User: The target is a response regulator, with this sequence: MHPESRPHTCNLLLVEDQFDLANLMEQALQQEGDQVTHAYSVFDALELLDTRQFDGAVLDVELRDGVVFPVADRLAELGVPYLFVSAVYDQLVPARHRGAPFVAKPFHLEKLQRAVQHAISGSRATGSAGPDSSPRNQTPPRKTC

The starting antibody Fv, numbered sequentially along each chain, is: VH: QVQLQESGPGLVKPSETLSLTCTVSGFPRPSRMVHWVRQAPGKGLEWLGVIFIPEYSYYNTPFTSRLTISVDTSKNQFSLKLSSVTAADTAVYYCARIEDSGLKHWGQGTLVTVSS VL: EIVLTQSPDFQSVTPKEKVTITCRASQSVRRFLHWYQQKPDQSPKLLIKHATELLSGIPSRFSGSGSGTDFTLTINSLEAEDAATYYCQQSYNKILTFGQGTKLEIK

The two are predicted to dock like this:
């Protein structure tokens, strides 16, 4: 029983082909109040992106059926934020995707949760914290799904 | 609600190019991905290849030199071309899409006969 | 290059019997193995995904088991409408492959 649960739910796509790891990652993201749809392959992910809408995606770079970059290309086309999970990020990520955040393997699940909050779901807004109104440094509050 | 429909000539001469079209409807967005599968009479299913998000395609190994799969996303229309056909290419040709991790949506198939 | 070998190729069966069809992969596909039913002059129909997960609308008499290289499709009480050819298919890698098929006929 948790009073004050945030009702803002993000719909996240998780692309990870190892069943046990995918289950752990999904549970960790669901604990933060998000809905998670899981894809086990590049093909599964692309089908889901053609038929459903997502607020963000978590992409394992190393999939058994190839690298995840076709999925990242589609997400960029759709304007959906995404981040990578990878052991080998610096050398394999194409320049067009190097602006996306990453979580290095191996990782603790709390690091994944924080990365998603920072890059995709955003911080919880209280409605009372006004940012500095300076035009040069004004960043609007990150949209919470 | 999802519908796939194959079309093309039912007869193709040996050594010529087999050319088929698949039209996809009933998805919320224009389709970017279609698989092609064929079935020779009395035989099993054979996966030919897939096209997906722009200009990515994979072909089954025996077909890499003869098969071209392409898409016109503005028409939601997919094409298959198989060159240098022989009688062994006589089959029902299907287009299909993944859902629930498997090929769930199939066209009704179109028979192509390779004969003089 | 993953070869799927089904057994048997053909089986004549009596209604109400239990039917078992096997699929062996030439290398591990973990749980990325799916089962299809194809009736004469019809397109294939997906029955089971990820080796064991029955799709919505498929009768509960169908079940699947296995992982790795050895997989089984079971029909626990065959109905006349189950006469069809059954295929396994792997999606472990980007080149999808089907088994050769198992044809079931009713005696």

All structures and binding outcomes here are predictions from modeled complexes, not measurements.

Does VH I98E with VL S91N make the binder stick better?

Expert: No, predicted binding is far worse. VH Ile98 originally grazes target Asp44 and Glu47, while the backbone of VL Ser91 hydrogen-bonds to target Arg64. The candidate has no reliable pose, so its contacts are unknown. A glutamate beside two acids may be repelled, but either substitution could be responsible.

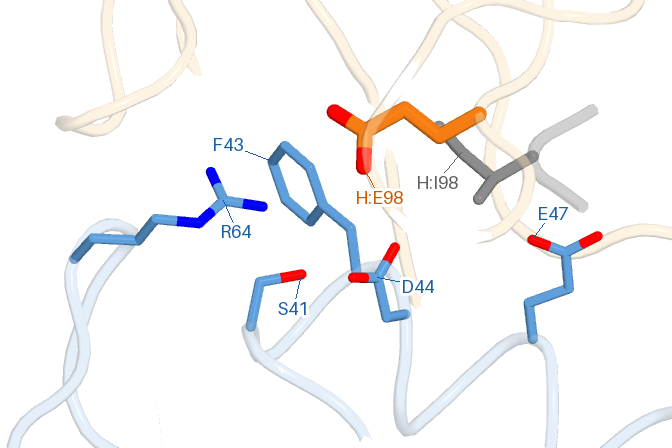
VH I98E near target Phe43, Asp44 and Glu47, with the old side chain gray, the new one orange and target residues blue. In every panel, a dashed line is a polar contact in that particular model; some don't hold up in repeat predictions, and the text doesn't count them.

User: Claim: VH E99N with VL Y92W binds better than the start. Agree or disagree?

Expert: Disagree; it is predicted to bind far worse. VH Glu99 sits near the like charge of target Glu47, and VL Tyr92 holds target Arg64 through packing and a backbone hydrogen bond. No dependable complex emerges for the candidate. Removing the acid seems harmless, so the bulky tryptophan is the likelier suspect.

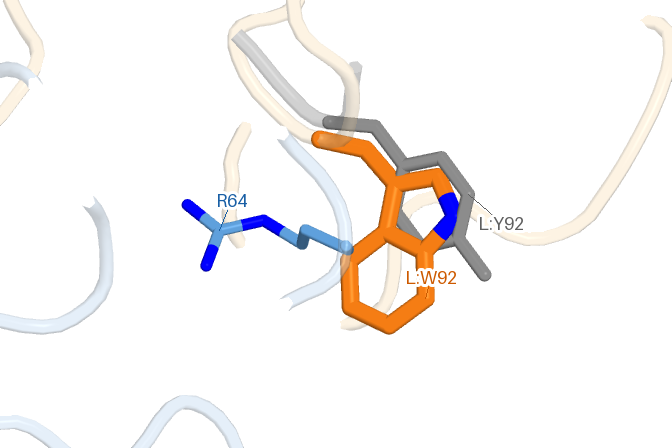
VL Y92W beside target Arg64.

User: Could VH F52L with VL R31I give a tighter hold?

Expert: Yes, the modeled hold is tighter, and this becomes the working design. In CDR-H2, VH Leu52 covers the same hydrophobic patch as the phenylalanine: target Phe43, Leu46 and Pro70. VL Ile31 keeps the arginine's contact with target Phe19, plausibly giving that ring a more suitable nonpolar partner. Elsewhere, VH Ile53 gains packing against target Pro70 and Asp73, while two hydrogen bonds disappear. Neither substitution can be credited alone.

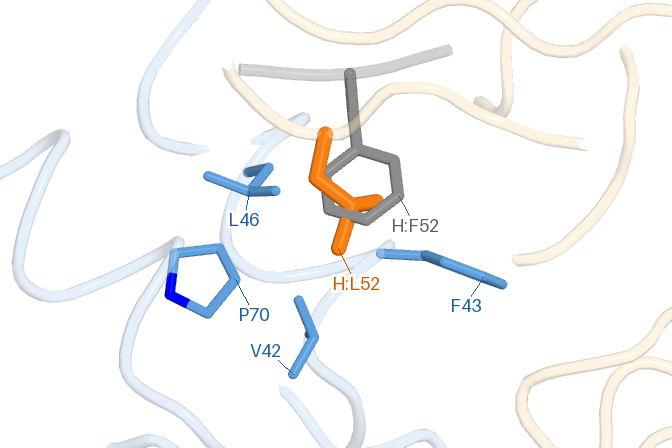
VH F52L with target Phe43, Leu46 and Pro70.

User: Is VH P28I/R29L a poorer binder than the working design?

Expert: Yes, a far poorer one by prediction. In CDR-H1, VH Pro28 rests against target Thr51, and VH Arg29 hydrogen-bonds to the backbone of target Leu49 and Arg52. The candidate cannot be placed with confidence, but a leucine side chain cannot make those bonds, and losing proline may loosen the loop.

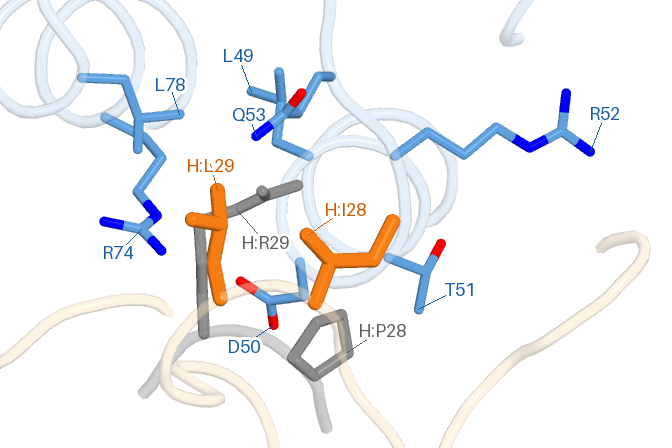
VH P28I/R29L with target Leu49, Asp50, Thr51 and Arg52.

User: Does VH R29K with VL S91K weaken or strengthen the association?

Expert: It is predicted to do neither, so the working design stays. VH Lys29 preserves the bonds to the backbone of target Leu49 and Arg52. VL Ser91 only brushes target Arg64, whereas Lys91 reaches target Phe43 and forms a salt bridge with target Asp44. However, it brings positive charge near that arginine, and VH Ser101 loses its hydrogen bond to target Asp44. Gains and losses may cancel.

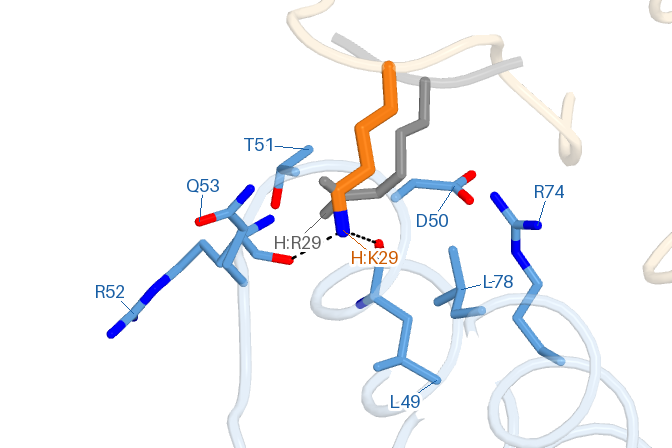
VH R29K with target Leu49, Asp50 and Arg52.

User: Does VH S31E with VL Y92W improve binding?

Expert: No, computed binding is far worse. VH Ser31 hydrogen-bonds to target Asp50, which would probably repel a glutamate, and VL Tyr92 lies against target Arg64. The new contacts are unresolved. Both candidates with this tryptophan fare badly, which casts suspicion on it without isolating it.

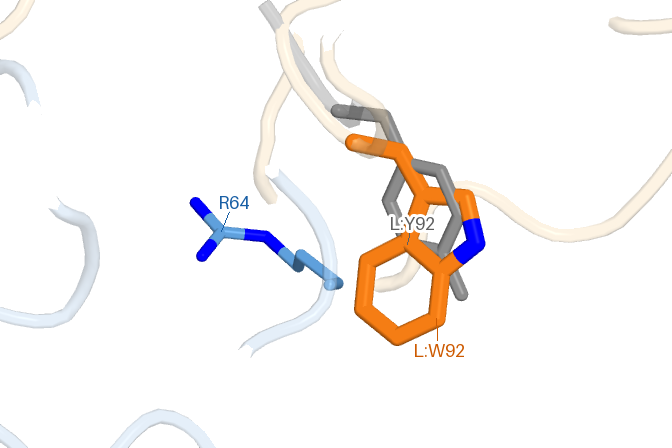
VL Y92W next to target Arg64.

User: Claim: VH R32H with VL N93W beats the working design. Agree or disagree?

Expert: Disagree; it is expected to bind far worse. VH Arg32 leans on target Arg74 and forms a salt bridge with target Glu77, which a shorter, mostly neutral histidine is unlikely to keep. VL Asn93 skims target Phe43, Arg64 and Asp65, where tryptophan may not fit. With no trustworthy pose, both explanations are tentative.

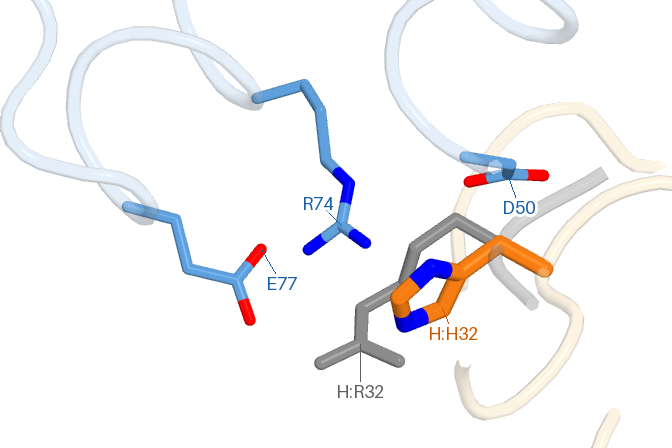
VH R32H with target Asp50, Arg74 and Glu77.

User: Could VH R29N/R32G tighten the hold?

Expert: No, the predicted hold is far looser. The candidate removes both the arginine that bonds to the target backbone and the one paired with target Glu77, and it settles into no convincing pose. Having less positive charge near target Arg74 apparently does not compensate for losing these long side chains.

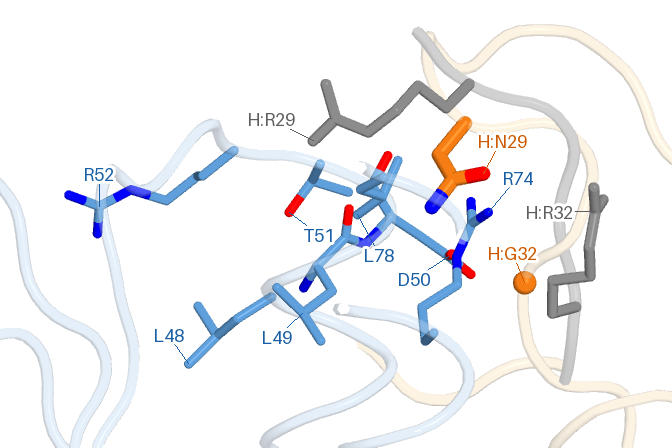
VH R29N/R32G laid onto the earlier design's pose, with target Leu49, Asp50, Arg52 and Arg74.

User: Is VH E99H with VL Y92Q a poorer binder?

Expert: No, it is predicted to be a better one, and both substitutions join the working design. In CDR-H3, VH His99 hydrogen-bonds to target Glu47, replacing a close approach between two acids. VL Gln92 still lies against target Arg64, though without the tyrosine's backbone hydrogen bond in this model. Relief of repulsion is a plausible cause, but the two effects are not separated.

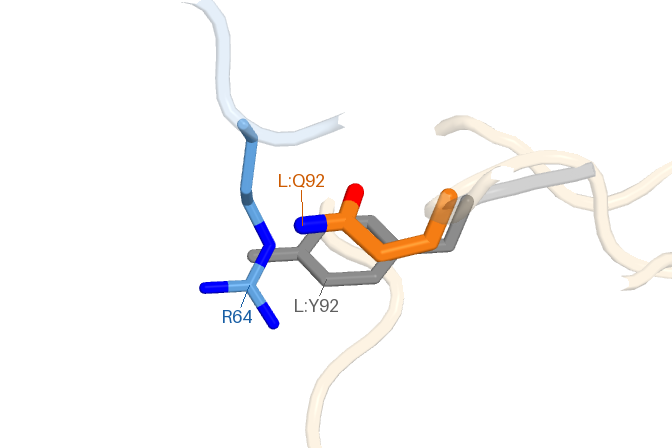
VL Y92Q beside target Arg64.

User: Does VH I53N with VL L96M weaken or strengthen the association?

Expert: It strengthens the modeled association, and both are carried forward. VH Asn53 trades the isoleucine's packing against target Pro70 and Asp73 for a hydrogen bond to that aspartate, probably a better match for a carboxylate. VL Met96 contacts target Phe43, as the leucine does. VH Glu55 also gains a salt bridge with target Arg96, despite nearing target Asp73, so the benefit may be spread out.

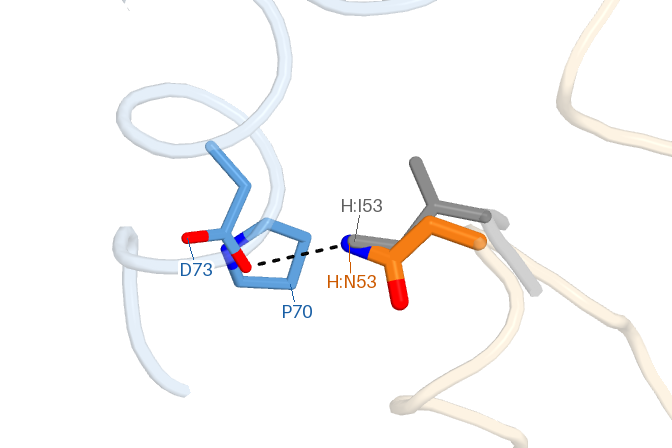
VH I53N with target Pro70 and Asp73.

User: Does VH S31D with VL R30K make the binder stick better?

Expert: No, predicted binding is far worse. VH Asp31 puts a negative charge beside target Asp50, which the serine only grazes. VL Lys30 loses the arginine's hydrogen bond to the backbone of target Asp17 and remains near the positive target Arg64. Elsewhere, VH Arg29 loses its bond to target Arg52, and VL Gln92 loses a backbone bond to target Arg64 that is present in the working design. Both substitutions may contribute.

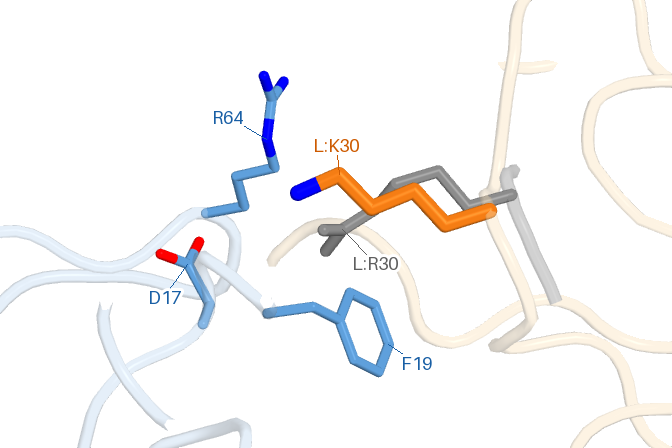
VL R30K with target Asp17, Phe19 and Arg64.

User: Claim: VH N53S/R97W binds better than the working design. Agree or disagree?

Expert: Disagree; it binds far worse in the predictions. VH Ser53 keeps the hydrogen bond to target Asp73. VH Trp97 touches target Glu47 and Thr51 and hydrogen-bonds to target Asp50, but gives up the arginine's salt bridge with that aspartate. The missing positive charge on this acidic helix seems the likelier cause.

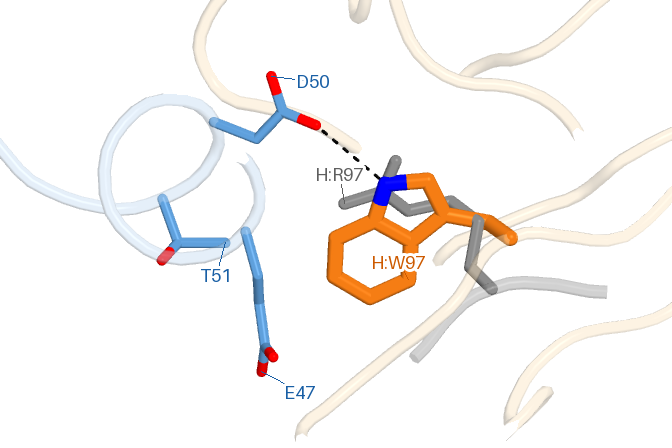
VH R97W with target Glu47, Asp50 and Thr51.

User: Could VH S101A with VL Q92T give a tighter hold?

Expert: No, the expected hold is looser. VH Ser101 hydrogen-bonds to target Asp44 through both backbone and side chain, whereas alanine hardly reaches it. VL Thr92 loses the backbone bond to target Arg64, and VL Phe32 stops packing against that arginine. Either set of losses could account for the decline.

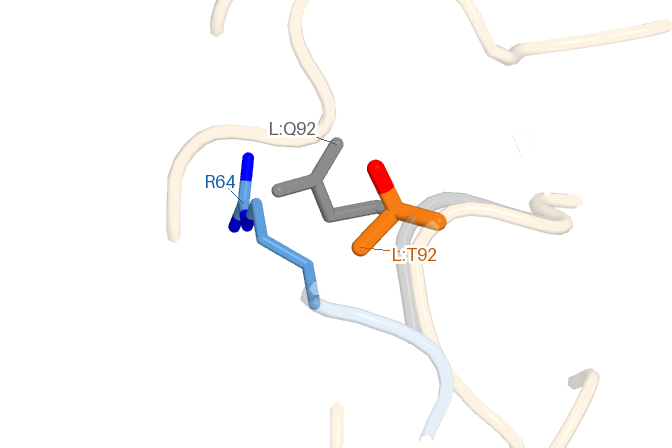
VL Q92T beside target Arg64.

User: Is VH R29I with VL Q92T a poorer binder?

Expert: Yes, it is predicted to be far poorer. VH Ile29 still touches target Asp50 but loses the hydrogen bonds to the backbone of target Leu49, Asp50 and Arg52. VL Thr92 again makes only glancing contact. The previous candidate shares that threonine and suffers less, suggesting that VH R29I costs more than VH S101A.

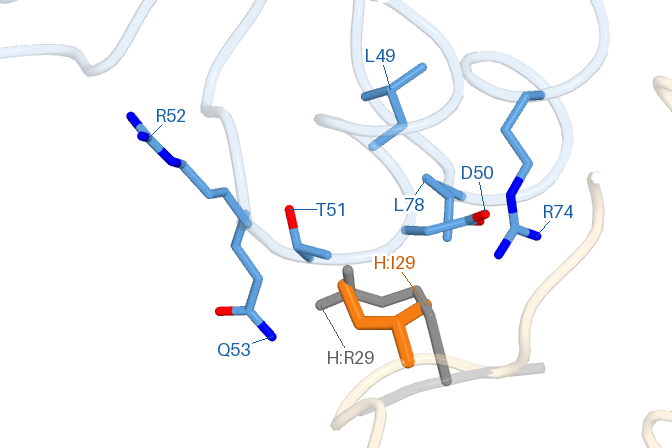
VH R29I with target Leu49, Asp50 and Arg52.

User: Which design ranks highest overall, and what does this target want from a binder?

Expert: The best carries VH F52L/I53N/E99H and VL R31I/Y92Q/L96M. It is predicted to bind far better than the start, with a confidently modeled interface.

Its sequence is: VH: QVQLQESGPGLVKPSETLSLTCTVSGFPRPSRMVHWVRQAPGKGLEWLGVILNPEYSYYNTPFTSRLTISVDTSKNQFSLKLSSVTAADTAVYYCARIHDSGLKHWGQGTLVTVSS VL: EIVLTQSPDFQSVTPKEKVTITCRASQSVRIFLHWYQQKPDQSPKLLIKHATELLSGIPSRFSGSGSGTDFTLTINSLEAEDAATYYCQQSQNKIMTFGQGTKLEIK

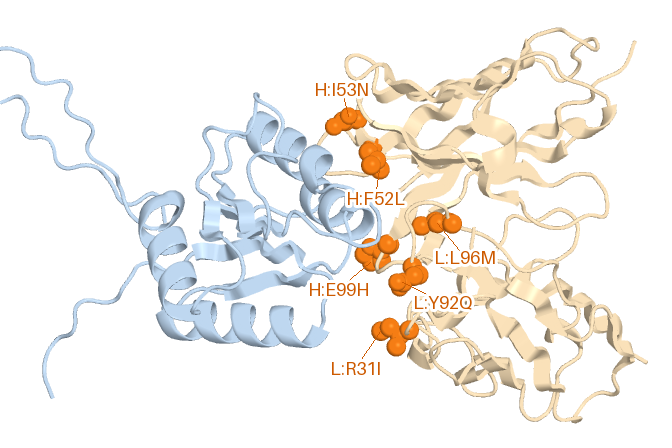
The whole final complex, with the target pale blue, the binder pale orange and side chains that differ from the start as orange spheres.

The predictions favor a hydrophobic center around target Phe43, Leu46 and Pro70, supplied by VH Met33, Val50, Leu52, Tyr56, Tyr58 and Ile98 with VL Met96. VL Ile31 and Phe32 cover a second patch at target Phe19.

The target's acids appear to want positive or hydrogen-bonding partners: VH Arg97 for target Asp50, VH Arg32 for target Glu77, VH His99 for target Glu47, VH Ser101 for target Asp44 and VH Asn53 for target Asp73. Long donors suit the target's exposed backbone, namely arginine or perhaps lysine at VH 29, and arginine at VL 30. Glutamine at VL 92 allows a backbone bond to target Arg64.

The predictions disfavor acids at VH 31 and 98, short or nonpolar side chains at VH 29, losing arginine at VH 32 or 97, and tryptophan or threonine at VL 92. Because every candidate pairs two substitutions, each single-position preference remains an inference.